The target is a GlxA family transcriptional regulator from Actinomycetes: MTEHLAEPLTLATLAAQASMSTRTLSRRFRAQTGTTPLRWLINQRLHRARELLETTDLSVDQIAAAAGFGSPVILRQHFARVLSTTPSRYRRTFARSTEDAAG

The starting design is a 94-residue helical minibinder: ELSPEEELAALEEIFEAGLILLEFIEEGDEEEIEEWIEEFIEYAMGFNELIKKVIKKYKDEFREAFREAKNDPDAIEKFKKIAEKAKEDLKKAQ

Structure prediction before any mutation:
Amino acid sequence: MTEHLAEPLTLATLAAQASMSTRTLSRRFRAQTGTTPLRWLINQRLHRARELLETTDLSVDQIAAAAGFGSPVILRQHFARVLSTTPSRYRRTFARSTEDAAG
Amino acid sequence: ELSPEEELAALEEIFEAGLILLEFIEEGDEEEIEEWIEEFIEYAMGFNELIKKVIKKYKDEFREAFREAKNDPDAIEKFKKIAEKAKEDLKKAQ
């Protein structure tokens, strides 16, 4: 069987995931100063990774794939650079913060 | 130290980033688009040496596809064809 490229991550699929129109998503990109399409995409992928860390028990390997990173190594690199933490530490810290706020 | 499977996944990540750049092309002026293209190329060449070699072979084709994208209704298809060639080259080199 011939392997095909994965289904593209498009503006339409990103907009659908965020429950907004592509025009609204494009307008939000233009409203942000100091960003580029690549930086914006990486931040969207990190947002999805954080959401999965908060709401599931998926492994870091599984989360990297689901959020659109090429490997858990690359996810960790972006996580460290942008968020100054690791996925595992983030999950642990989030769980503690949510428990403290609820309780 | 990406495995062969992780190298292919990284290449798919690169191609997804390129397709998003094409979706945003209408939002940029000429200077912004040049900055975005060079940022994309640097990003794509930063994964490992094998991916860098493959991307380097096609970087001028990627640049041309992005630069002409506003005026070319086939820009996405051209990008996909370049991406397929790069993917096949990566598979052969592994």

The target's site combines a hydrophobic patch (Leu11, Leu14, Phe29, Pro37, Leu38, Trp40, Leu41), several arginines (including Arg30, Arg39, Arg45) and a loop and helix spanning Gly68 to Arg81. Every structure and binding verdict here is predicted from a modelled interface, not measured. Each variant edits the incumbent, the best binder so far. Residues are the binder's unless marked as the target's.

Q: True or false: Tyr43 to Met with Lys87 to Arg would boost predicted affinity.

A: False; predicted affinity goes down. Tyr43, on helix 2, rests against target Leu38, while Lys87 only grazes the target. The variant cannot be placed reliably, perhaps for want of the aromatic ring.

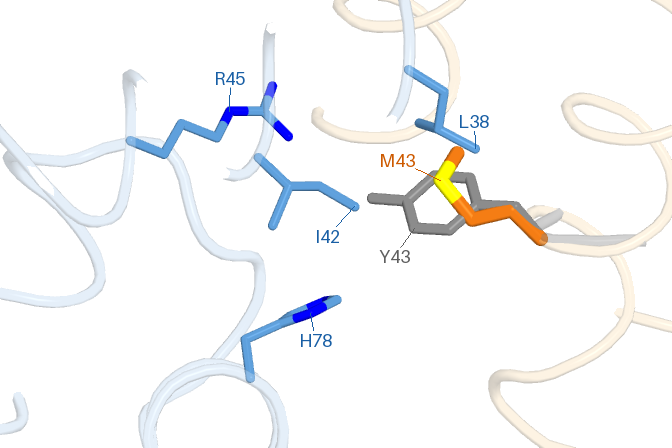
Tyr43 to Met, overlaid on the incumbent's pose near target Leu38 and His78 (old side chain gray, new orange, target blue). Here and below, any dashes link polar atoms that lie close in one sampled model; the text counts only contacts that most of the models share.

Q: Could you let me know whether Glu39 to Met with Ala83 to Met is likely to hurt the interaction?

A: Yes, it is predicted to hurt. Glu39, on helix 2, hydrogen-bonds to target Thr36 and pairs with target Arg39. Methionine can replace neither bond, and no dependable pose emerges. Ala83 starts out marginal to the interface.

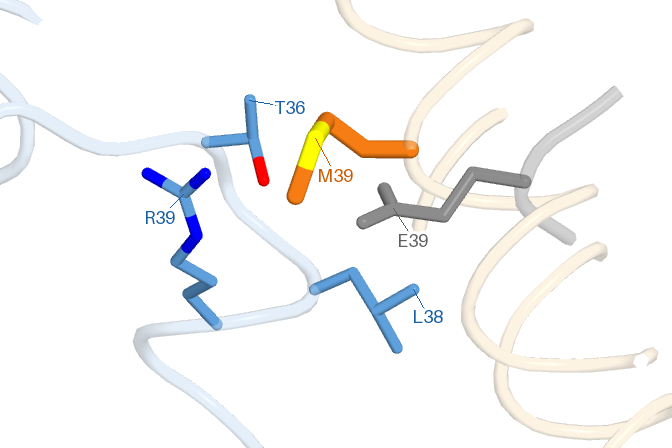
Glu39 to Met beside target Thr36, Leu38 and Arg39.

Q: Is the variant with Phe24 to Arg and Lys91 to Phe a stronger predicted binder than the incumbent?

A: No, it is predicted to be far weaker, with an uncertain pose. Phe24, on helix 1, nestles among target Leu11, Phe29, Pro37 and Trp40, probably a poor home for a charge. Lys91 has no lasting contact to lose.

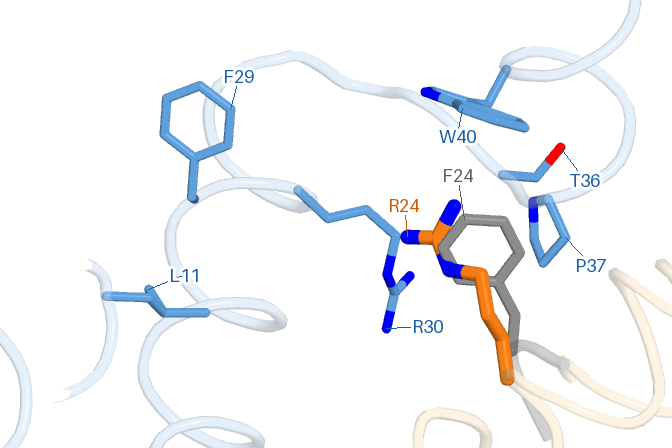
Phe24 to Arg among target Leu11, Phe29, Pro37 and Trp40.

Q: Is the variant with Glu6 to Trp, Ala9 to Leu, Ala10 to Ser and Lys87 to Leu better, worse or the same?

A: Predicted binding is worse. Early in helix 1, Glu6 and Ala9 lie against target Ser71 and Gly70. Bulkier residues may crowd that loop, though there is no trustworthy pose to check.

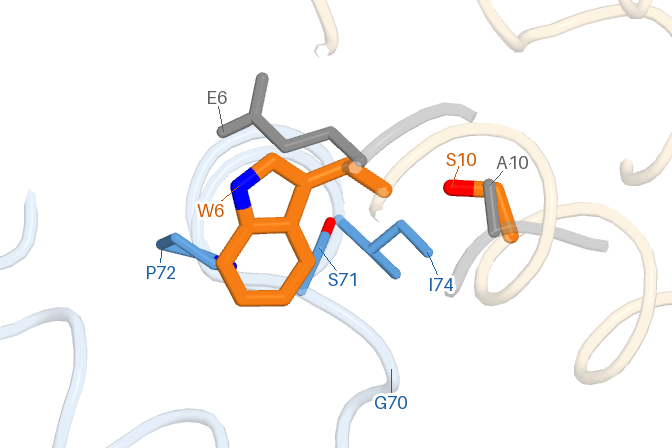
Glu6 to Trp and Ala10 to Ser near target Gly70, Ser71 and Ile74.

Q: Say what Phe24 to Tyr with Lys91 to Gly does to the interaction.

A: It loosens the predicted interaction and leaves the pose unresolved. The added hydroxyl may suit the hydrophobic patch poorly, and glycine may destabilize helix 4.

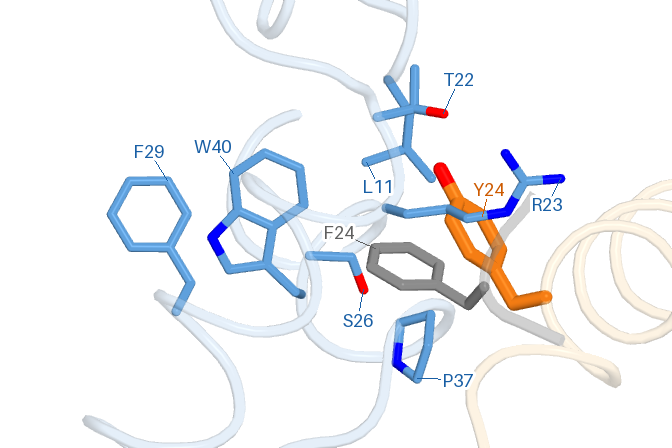
Phe24 to Tyr near target Leu11, Phe29 and Pro37.

Q: True or false: Leu19 to Val with Gly46 to Ser would boost predicted affinity.

A: True, predicted affinity goes up, and this becomes the incumbent. Neither old residue holds a steady contact; now Val19 merely brushes target Leu9 and Ser46 still has none. The contacts do not explain the gain.

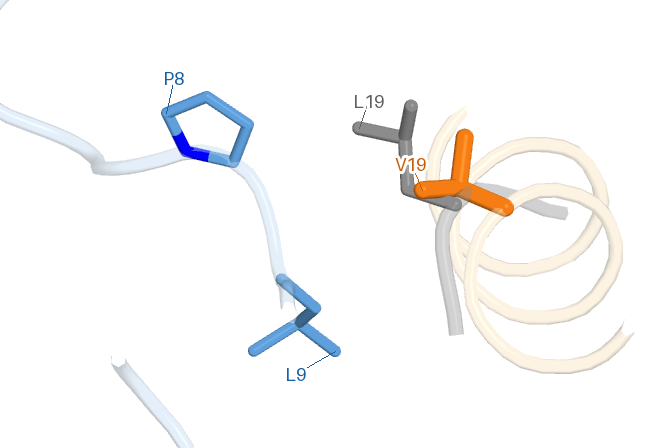
Leu19 to Val beside target Pro8 and Leu9.

Q: Is Ile20 to Glu with Glu23 to Lys likely to hurt the interaction?

A: Yes, modelled binding suffers. On helix 1, Ile20 touches target Leu9, Thr10, Leu14 and Leu41, whereas glutamate only skims the last, suggesting that this surface disfavors charge. Lys23 also loses Glu23's contacts with target Thr10 and Leu11.

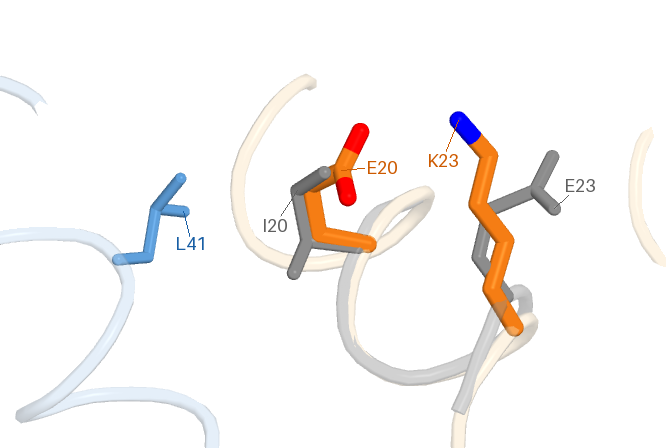
Ile20 to Glu and Glu23 to Lys near target Leu41, with the incumbent overlaid on the new pose.

Q: Do Leu21 to Lys, Glu23 to Asp, Glu39 to Arg and Phe40 to Tyr make a stronger binder?

A: No, a far weaker one in prediction, without a reliable pose. Arg39 puts a positive charge where glutamate paired with the target's own Arg39. Repulsion is plausible, but any of the four edits could contribute.

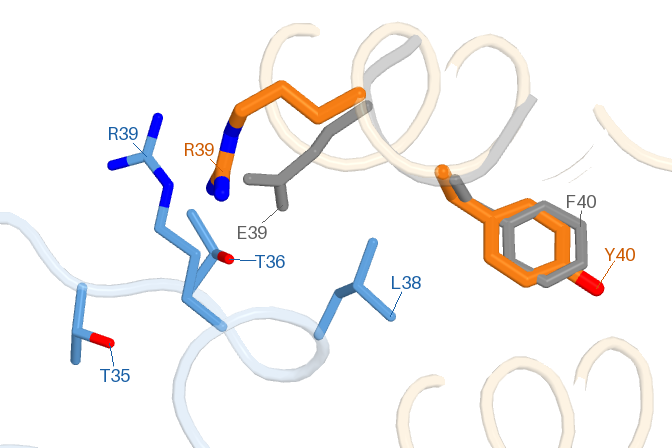
Glu39 to Arg and Phe40 to Tyr, overlaid on the incumbent's pose near target Thr36, Leu38 and Arg39.

Q: Is the variant with Glu6 to Asp, Glu13 to Gln, Ile20 to Phe and Glu32 to Gln better, worse or the same?

A: Predicted binding is better, and all four edits carry forward. Phe20 gives up target Leu9 but adds target Leu11, Pro37 and Trp40, plausibly filling the patch more fully. Asp6 gains a hydrogen bond to target Ser71. Gln13 trades a salt bridge with target Arg45 for a hydrogen bond and drops its bonds to target Gly70 and His78. Gln32 has no steady partner. No edit's share is isolated.

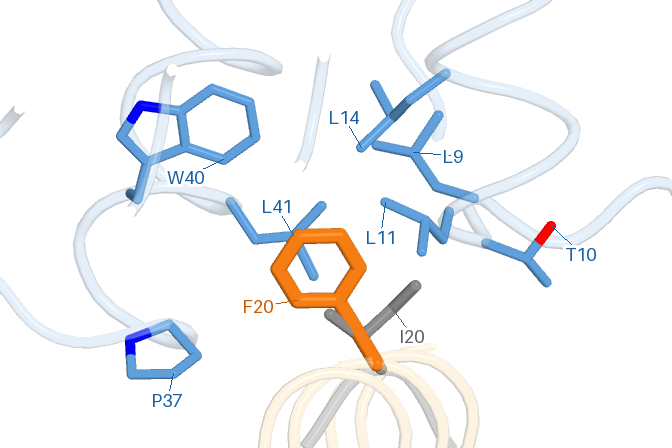
Ile20 to Phe among target Leu11, Leu14, Pro37, Trp40 and Leu41.

Q: Say what Asp6 to Asn, Gln13 to Tyr, Phe24 to Arg and Glu39 to Asp do to the interaction.

A: They greatly loosen the modelled interaction. Arg24 loses nearly all of phenylalanine's packing, again suggesting a misplaced charge. Hydrogen bonds to target Ser71 and Arg45 also vanish, although Tyr13 adds packing and Asp39 keeps both polar links.

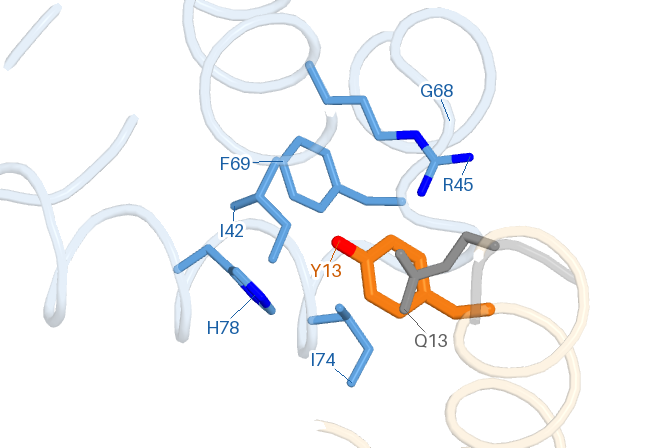
Gln13 to Tyr near target Arg45, Phe69, Ile74 and His78.

Q: True or false: Glu27 to Leu with Tyr43 to Lys would boost predicted affinity.

A: False; predicted affinity falls sharply, and the pose is uncertain. Leucine cannot keep Glu27's salt bridge with target Arg30. Lysine probably substitutes poorly for Tyr43, which covers target Leu38 and Ile42 and hydrogen-bonds to target His78.

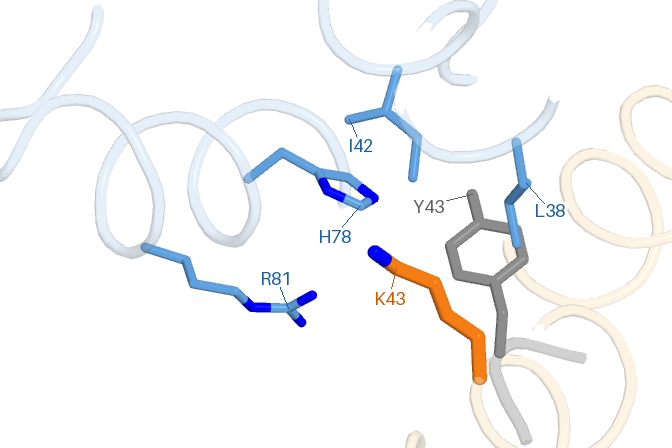
Tyr43 to Lys near target Leu38, Ile42 and His78.

Q: Are Glu23 to Leu, Asn48 to Asp, Lys52 to Gly and Val54 to Ile likely to hurt the interaction?

A: No, predicted binding stays about level, and the incumbent stands. Leu23 touches target Leu11 as glutamate does, so charge seems dispensable there. The other positions make no steady contact before or after.

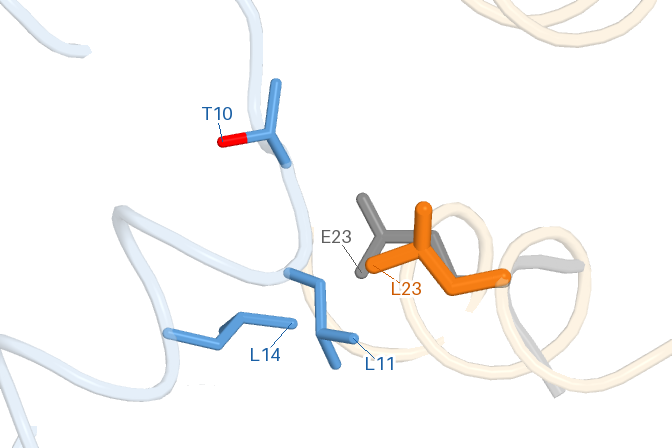
Glu23 to Leu beside target Thr10, Leu11 and Leu14.

Q: Is the variant with Glu27 to Tyr and Trp36 to Leu a stronger binder?

A: No, it is predicted to be roughly equivalent and is not kept. Tyr27 exchanges the salt bridge for packing on target Leu11, Arg23 and Ser26 and a hydrogen bond to target Thr22. On helix 2, Leu36 keeps target Pro37 but loses target Thr36. Gains and losses may cancel.

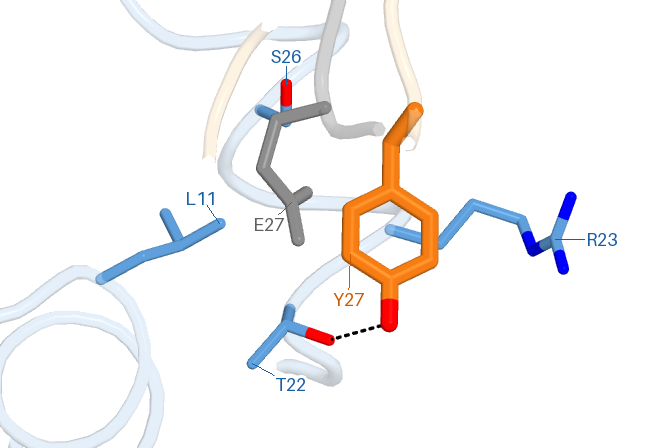
Glu27 to Tyr near target Thr22, Arg23 and Ser26, with the incumbent overlaid on the new pose.

Q: Is Trp36 to Ile with Tyr43 to Leu better, worse or the same?

A: Predicted binding is far worse. Both positions lose their contacts, the binder shifts, and Gln13 releases target Arg45. Since the previous variant tolerates leucine at 36, losing Tyr43 is the likelier cause, though isoleucine may behave differently.

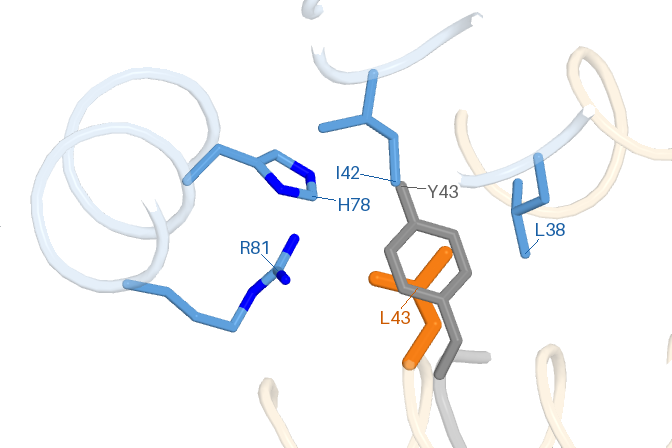
Tyr43 to Leu near target Leu38, Ile42 and His78.

Q: Say what Leu2 to Phe with Lys87 to Glu does to the interaction.

A: It tightens the predicted interaction, giving a new incumbent. In the opening loop, Leu2 hardly reaches target Val73 and Ile74, while the larger Phe2 settles against both. That hydrophobic contact may explain the gain, although Glu87, with no steady contact, could help through its charge.

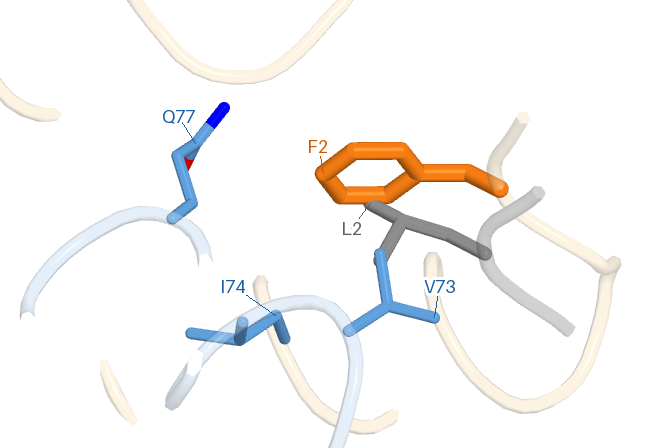
Leu2 to Phe beside target Val73, Ile74 and Gln77.

Q: True or false: Phe20 to Tyr with Glu39 to Leu would boost predicted affinity.

A: False; predicted affinity drops steeply. Tyr20 loses target Leu9, Leu14 and Trp40, perhaps because its hydroxyl resists burial. Leu39 keeps the packing but forfeits the hydrogen bond and salt bridge.

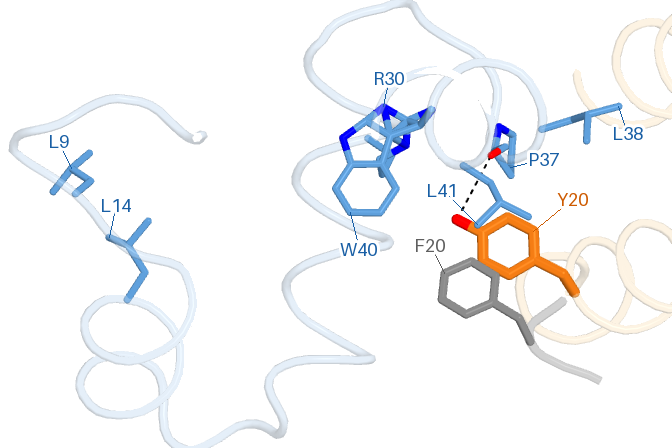
Phe20 to Tyr among target Leu9, Leu14, Pro37, Trp40 and Leu41.

Q: Could you tell me whether Leu21 to Val, Phe24 to Tyr, Phe40 to Lys and Phe47 to Val are likely to hurt?

A: Yes, predicted binding suffers badly, and no convincing pose remains. Tyr24 again brings a hydroxyl to the hydrophobic patch, and Val47 removes a ring from target His78. Leu21 and Phe40 scarcely meet the target but may support the binder's fold.

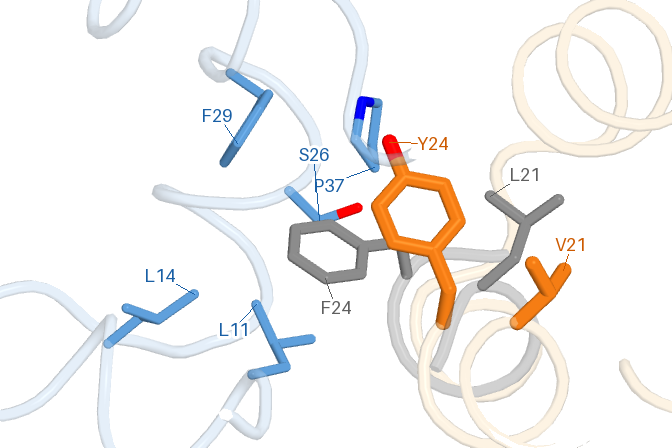
Phe24 to Tyr and Leu21 to Val, overlaid on the incumbent's pose near target Leu11, Phe29 and Pro37.

Q: Does Phe20 to Glu with Glu39 to Ile make a stronger binder?

A: No, predicted binding is far weaker and the placement unreliable. Both edits look mismatched: one puts charge among the target's leucines, and the other removes the charge facing target Arg39.

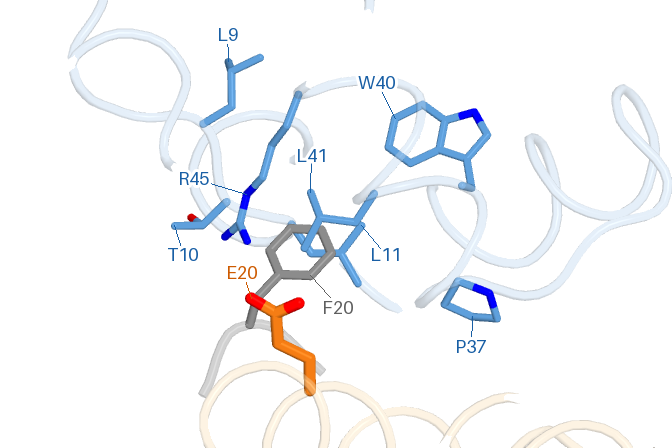
Phe20 to Glu near target Leu9, Pro37, Trp40 and Leu41.

The best design carries Leu2 to Phe, Glu6 to Asp, Glu13 to Gln, Leu19 to Val, Ile20 to Phe, Glu32 to Gln, Gly46 to Ser and Lys87 to Glu. Its interface is confidently modelled, and it is predicted to bind far better than the start.

Its sequence is: EFSPEDELAALEQIFEAGVFLLEFIEEGDEEQIEEWIEEFIEYAMSFNELIKKVIKKYKDEFREAFREAKNDPDAIEKFKKIAEKAEEDLKKAQ

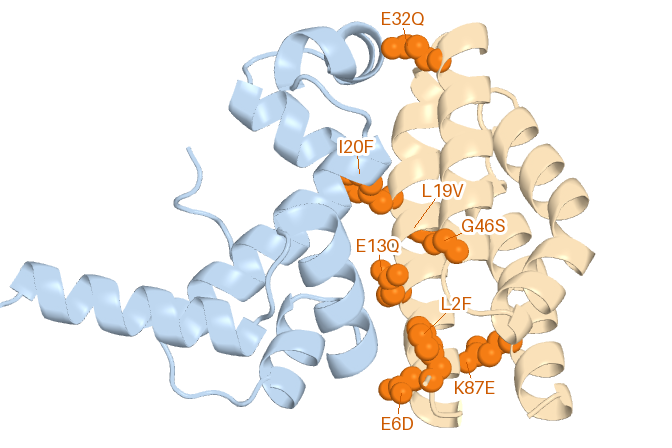
The final complex, with the target pale blue, the binder pale orange and changed side chains as orange spheres.

The predictions favor phenylalanines at 20 and 24 on the target's hydrophobic patch, Glu39 bonding to target Thr36 and Arg39, and Tyr43 spanning target Leu38, Ile42 and His78. They also favor Phe2 against target Val73 and Ile74, and a short hydrogen-bonding Asp6 by target Ser71. Gln13 and the unedited Glu16 supply polar partners for target Arg45, while positions 23, 27 and 36 tolerate some replacements that preserve packing.

They disfavor charges or hydroxyls at 20 and 24, nonpolar or positive residues at 39, loss of the ring at 43, and bulk at 6 and 9. Because every variant combines edits, each of these preferences remains an inference.